Interviewer: The target is a putative zinc- or iron-chelating domain-containing protein from Marinilabiliaceae: MKEHIKKVTKHVLDNQSAIDSALKMFPSCCKIGCAYCCIQPIEIVNIEELLISEFIRSKMSKENYAKVRLNIANWAEYFNDNYDDTGLMEVVNREFRELIDKDRIACPFLIENKCSIYPVRPLACRAHIMFDSPDLCRMDGLREAPPEVKNLRNFVFTNLTSIRDTTLRYLPVELELPRIFKPHRIRKLS

The starting minibinder is: MSRSELRLSRLVDSEEDFEVLKRLLKEYGIPPKNVLNVAKLGKEVFLVQFYDEKGDIKHAIVKER

Structure prediction before any mutation:
């Protein structure tokens, strides 16, 4: 068990490093403090939650923790009030993302226009950049990334899901929200 | 074409990319049989996941110099 967790953690960190190295090859318009893409449900691979949970426990300030906890509760309430289907992964796609964008519901980790878990950003956020202008993200928060960025995301997604039966999850993940703040079982892959 | 080269060709989208990747892997000393995954990052630039000689998984960006 402990050895498997260490192996999984190393694998995620190695892929994050590969992403960071690859991103230096791109003409990115993205900078810290740009948060237009934080108005959407954020995808995670379940093995990423180990790093996020550890960061929250060991690095997050009490002030940010309190704000994040409140934001998660509010996000969960919004989700429960507005999402009328079952299935976390397959039905939380375009329709719910458009609703969140319309209602301007931010990721719970966005505090004062900055990501409070920036060092441990999941794949979806870490490998999401645009080559042109932030104004285009402001006008369309759901626009597709350039092909090279999508290749990088697919590369890392494949790498992360090859370790056992993993599933893609959303932040605030069912469903990992209770897990982050109240320990929860990892959801079984189908 | 060898078995390892056939598998490598399936990790890229075109014959042109395959020939470039093969040449770059040779320049970087990465045997095709050890390659696990590839992502094209640009013209003649690839991110490669591979087993090193010790069997450890490594990543490298291979590109024209």
């Amino acid at each position: 068990m402990k050895e498997h967790i260490k192996k999984v953690t190393k694998h995620v960190l190695d892929n994050q490093s590969a992403i960071d190295s690859a991103l230096k090859m791109f003409p990115s318009c993205c900078k810290i403090g740009c948060a237009y893409c934080c108005i959407q449900p954020i995808e995670i691979v379940n093995i990423e939650e180990l790093l996020i949970s550890e960061f929250i426990r060991s690095k997050m300030s009490k002030e940010n923790y309190a704000k994040v906890r409140l934001n998660i509760a509010n996000w969960a309430e919004y989700f429960n009030d507005n999402y009328d289907d079952t299935g976390l992964m397959e039905v939380v796609n375009r329709e719910f993302r458009e609703l969140i964008d319309k209602d301007r519901i931010a990721c719970p980790f966005l505090i004062e226009n900055k990501c409070s878990i920036y060092p441990v950003r999941p794949l979806a956020c870490r490998a999401h950049i645009m080559f042109d202008s932030p104004d285009l993200c402001r006008m369309d928060g759901l626009r597709e990334a350039p092909p090279e960025v999508k290749n990088l995301r697919n590369f890392v997604f494949t790498n992360l899901t090859s370790i056992r039966d993993t599933t893609l999850r959303y932040l605030p993940v069912e469903l990992e929200l209770p897990r982050i703040f109240k320990p929860h079982r990892i959801r079984k892959l189908s | 074409m060898s078995r390892s080269e056939l598998r490598l060709s399936r990790l890229v989208d075109s014959e042109e990319d395959f020939e470039v990747l093969k040449r770059l892997l040779k320049e970087y000393g990465i045997p095709p049989k050890n390659v696990l995954n590839v992502a094209k990052l640009g013209k003649e630039v690839f991110l490669v996941q591979f087993y090193d000689e010790k069997g450890d998984i490594k990543h490298a960006i291979v590109k024209e110099r």

All structures and binding outcomes here are computed predictions, not experimental measurements.

On the binder's first strand, A39 rests against target N151 and F155, and L41 against target A22 and F26. What is the verdict on A39W+L41K?

Designer: Strongly detrimental, by prediction, with no reliable bound arrangement. Tryptophan may be too bulky, or lysine's charge may suit the nonpolar patch poorly.

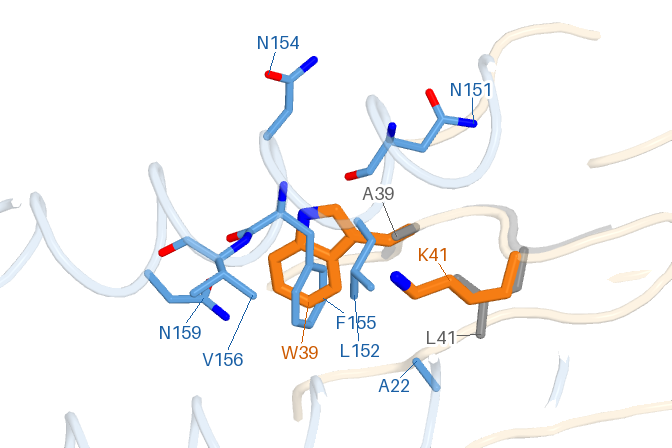
A39W+L41K is overlaid on the parent's pose near target A22, N151 and F155, with old side chains gray, new ones orange and target residues blue. Only one of the repeated predictions is pictured each time, with dashes for its possible hydrogen bonds; some don't hold up in repeat predictions, and the text doesn't count them.

Interviewer: Binder Q49, on the second strand, lies against target F155. Would Q49N bind less well than the parent sequence?

Designer: Yes, it is predicted to bind less well. N49 keeps that contact, but binder H59 trades target D14 and F155 for S17. Shortening the side chain may unsettle its neighbor.

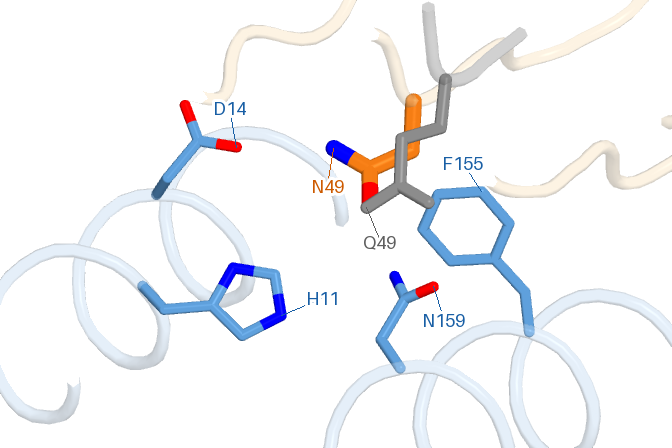
Q49N is shown with target H11, D14, F155 and N159.

Interviewer: Binder L47 touches target F155, and binder I61 touches target S21. I'm deciding whether to order L47F+I61T. Does it bind better or worse?

Designer: Worse; predicted binding drops sharply. The binder cannot be placed with confidence. The ring might crowd the interface, or threonine might offer too little nonpolar surface.

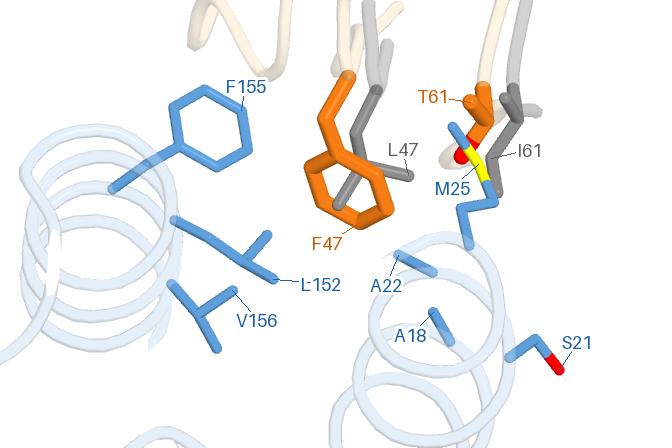
L47F+I61T is shown with target A18, S21, M25 and F155.

Interviewer: Binder I57, on the third strand, has no consistent target contact. Should I57T be avoided?

Designer: No, it boosts predicted binding and enters the parent sequence. T57 only grazes target D14, so contacts explain little. A smaller, polar residue may suit this edge.

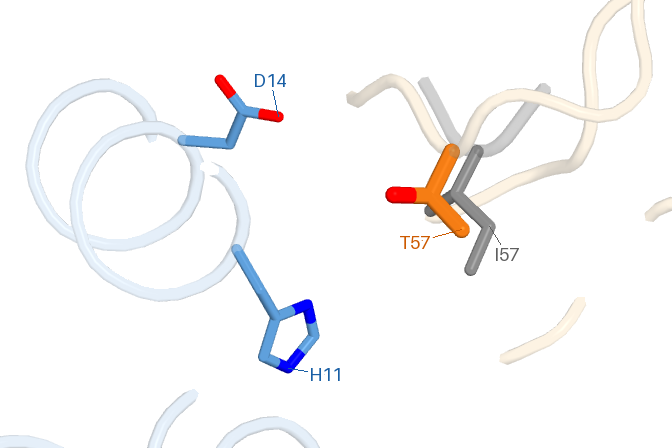
I57T is shown with target H11 and D14.

Interviewer: Binder V38 brushes target F155, and binder Q49 sits against it. Assume V38A+Q49M is introduced. Is binding predicted to drop?

Designer: No, it's predicted to rise, and both mutations carry forward. M49 meets target N15 as well as F155, and binder I61 gains target M25. A38 still only brushes the target. Flexible, nonpolar methionine plausibly fits better beside the aromatic ring, though the two mutations' contributions aren't separated.

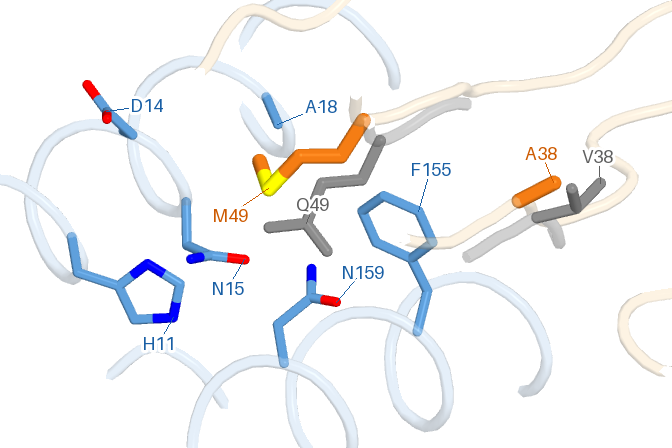
V38A+Q49M is shown with target N15, A18, F155 and N159.

Interviewer: Binder E15, in the second helix, makes no lasting target contact, while L47 now touches target A18 and F155. Might E15M+L47M be expected to bind more poorly?

Designer: No, better binding is expected, and both join the parent sequence. M47 keeps the same partners and M15 gains none, so the contacts don't explain it. Methionine may adapt more easily to the space at 47, but either mutation could be responsible.

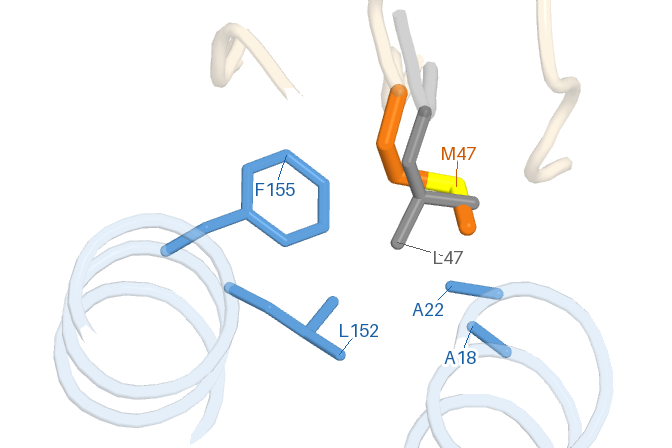
L47M is shown with target A18, A22, L152 and F155.

Interviewer: Binder M47 contacts target A18 and F155, and M49 now contacts target F155 and N159. Verdict on M47L+M49E?

Designer: Highly detrimental in the prediction. L47 keeps its partners, and E49 touches target F155 and hydrogen-bonds to N159. However, binder H59 loses a hydrogen bond to target N15, and binder L41 shifts from target L152 to A22 and F26. Partly burying a charge may cost more than the new bond repays.

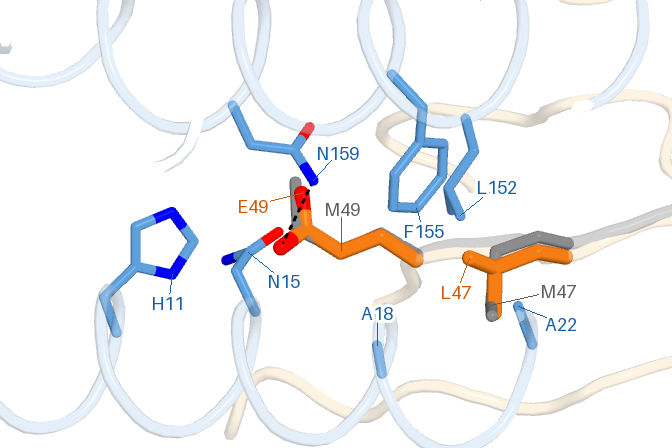
M47L+M49E is shown with target N15, A18, F155 and N159.

Interviewer: Binder V45, on the second strand, leans on target M25. Would V45L bind less well than the parent sequence?

Designer: No, about as well by prediction, so V45 stays. L45 keeps that contact. Binder L41 and M47 gain target F26 and A22 respectively, while binder I61 loses target A22 and M25, so the changes may cancel.

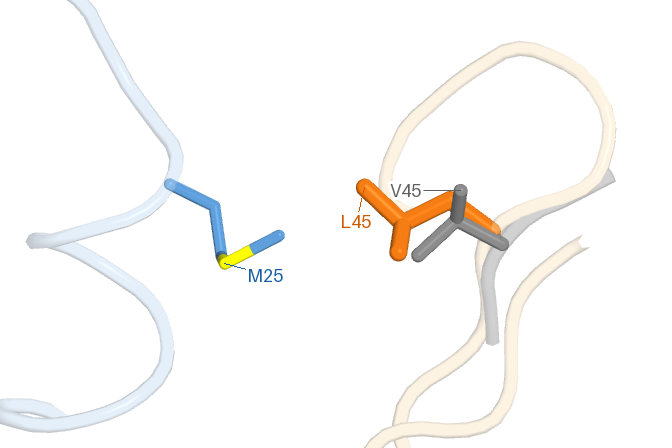
V45L is shown with target M25.

Interviewer: Binder A38 skims target F155, and binder T57 skims target K10 and D14. If I order A38E+T57S, should I expect better or worse binding?

Designer: Worse; computed binding drops. Both positions remain marginal, with S57 grazing only target D14, and binder L41 gains target F26. These contacts offer no clear cause.

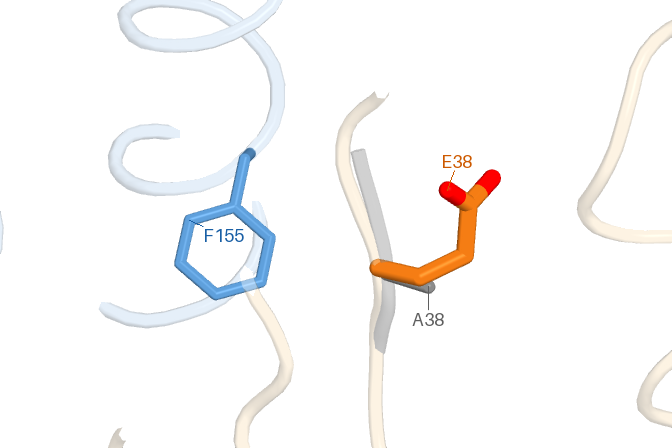
A38E is shown with target F155.

Interviewer: Binder N37 lies against target F155 and hydrogen-bonds to its backbone and to target N159. Binder I61 touches target A22 and M25. Should N37R+I61Y be avoided?

Designer: Yes, predicted binding falls steeply, and no dependable complex emerges. Long arginine probably cannot reproduce asparagine's hydrogen bonds, and tyrosine may be too large. Either could account for the loss.

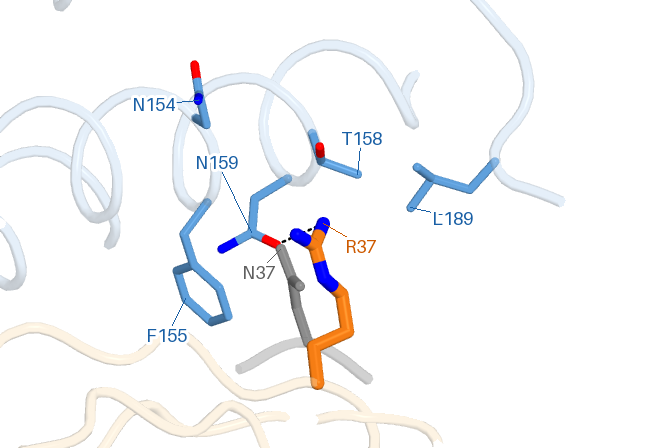
N37R is shown with target N154, F155, T158 and N159.

Interviewer: Binder L41 now contacts target L152, with binder I61 still against target A22 and M25. Suppose L41M+I61V is introduced. Is binding predicted to drop?

Designer: Yes, it's predicted to drop. M41 reaches target A22, M25, F26 and L152, but V61 retains only target M25, which binder V45 loses. Methionine may displace its neighbors, or valine may leave a gap.

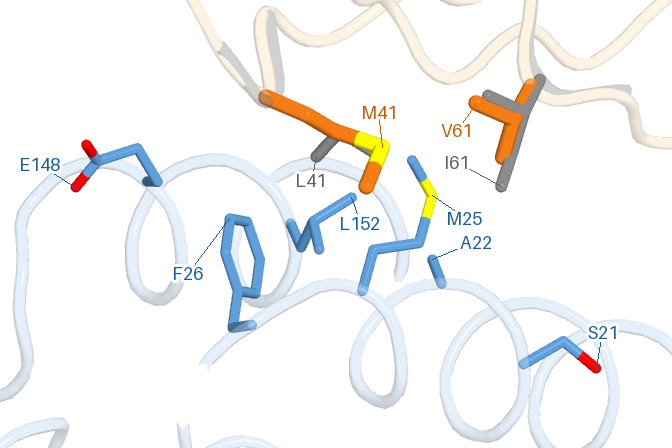
L41M+I61V is shown with target A22, M25, F26 and L152.

Interviewer: Binder M47 nestles against target A18 and F155. Might M47W be expected to bind more poorly?

Designer: Yes, much poorer binding is expected, and the binder's placement becomes uncertain. Tryptophan's rigid double ring likely overfills a space that accommodates leucine or methionine.

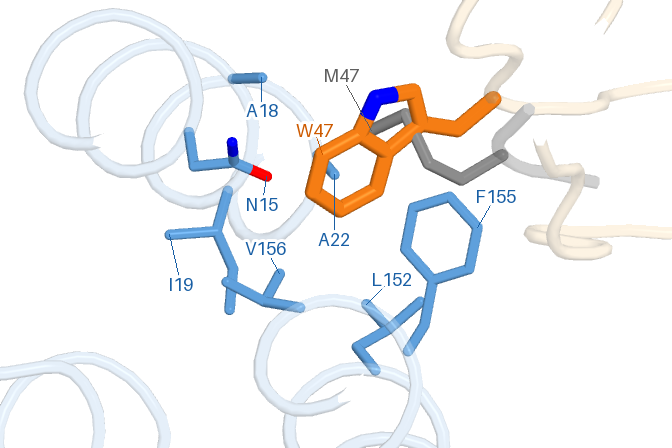
M47W is shown with target A18, A22, L152 and F155.

Interviewer: Binder V48, on the second strand, makes only glancing contact with target F155. Verdict on V48T?

Designer: Severely detrimental, as modelled, with no trustworthy bound structure. So faint a contact doesn't explain that. Threonine is similar in size but polar, so it may disturb the binder's own core.

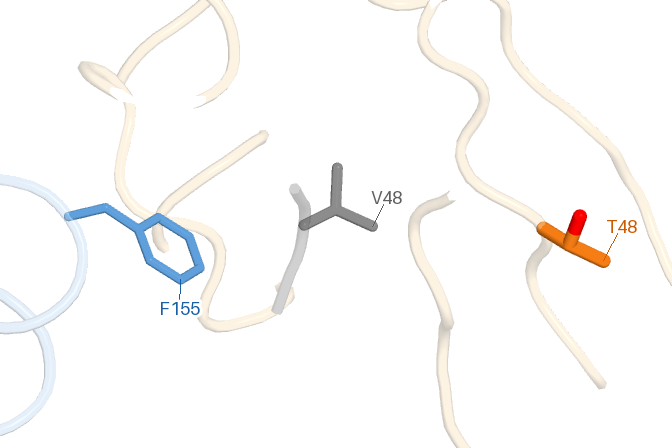
V48T is overlaid on the parent's pose beside target F155.

Interviewer: Binder M47 and M49 share target F155 and also touch target A18 and N159 respectively. Would M47L+M49Q bind less well than the parent sequence?

Designer: Yes, less well in the prediction. Both restored residues touch only target F155, binder V45 loses target M25, and binder H59 loses its hydrogen bond to target N15. This suggests that at least one methionine matters. The drop is milder than with M47L+M49E, consistent with an extra penalty for charge at 49.

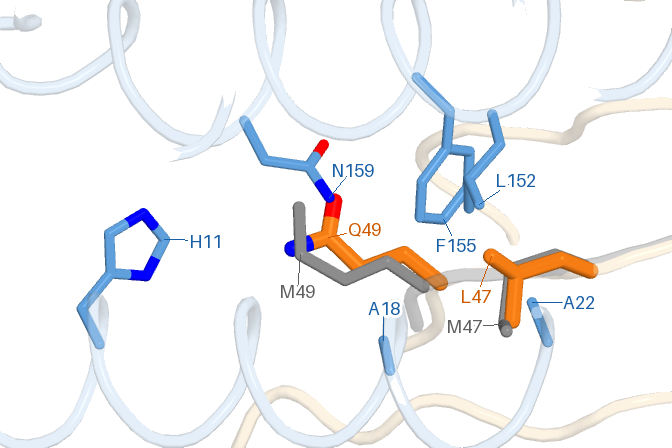
M47L+M49Q is shown with target A18, L152, F155 and N159.

Interviewer: Binder A39 sits against target N151 and F155, and binder L41 against target L152. I'm weighing an order for A39V+L41H. Better or worse?

Designer: Far worse, by prediction. V39 keeps its partners, while H41 touches target A22, M25, F26 and L152 and hydrogen-bonds to the A22 backbone. Yet binder K40 loses its backbone hydrogen bond to target N151, and binder M49 loses target F155. The new side chains may push the first strand out of position.

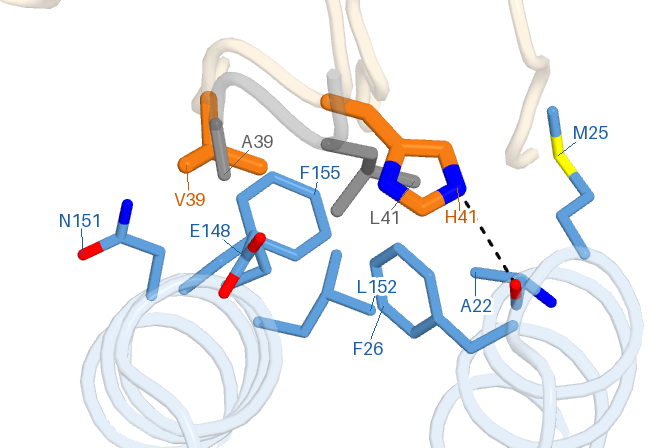
A39V+L41H is shown with target A22, F26, N151 and F155.

Interviewer: Which design comes out best overall?

Designer: The one carrying E15M+V38A+L47M+Q49M+I57T, which has a confidently modelled interface and far better predicted binding than the start: MSRSELRLSRLVDSMEDFEVLKRLLKEYGIPPKNVLNAAKLGKEVFMVMFYDEKGDTKHAIVKER

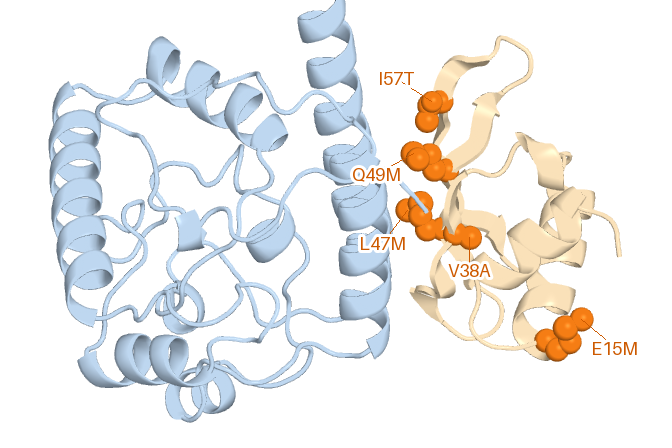
The final complex shows the target in pale blue and the binder in pale orange, with side chains that differ from the start as orange spheres.

Interviewer: What does this target want from a binder?

Designer: The predictions favor a sheet fitted closely against the target's helices around F155. On the binder's first strand, they favor N37 hydrogen-bonding to target F155 and N159, a small alanine at 39, and the K40 backbone bonded to target N151.

In the center, they favor flexible, nonpolar methionines at binder 47 and 49, with binder H59 touching target F155 and hydrogen-bonding to target N15. Moderately sized aliphatic residues at binder 41, 45 and 61 cover target L152, M25 and A22. Threonine is preferred to isoleucine at binder 57, and valine to threonine at 48.

They disfavor tryptophan at binder 47 and asparagine or glutamate at 49. Bulkier residues at 37, 39 or 61 and polar ones at 41 also look risky, though that evidence comes only from paired mutations. Extra contacts bring no predicted gain in the variants that lose existing packing or hydrogen bonds.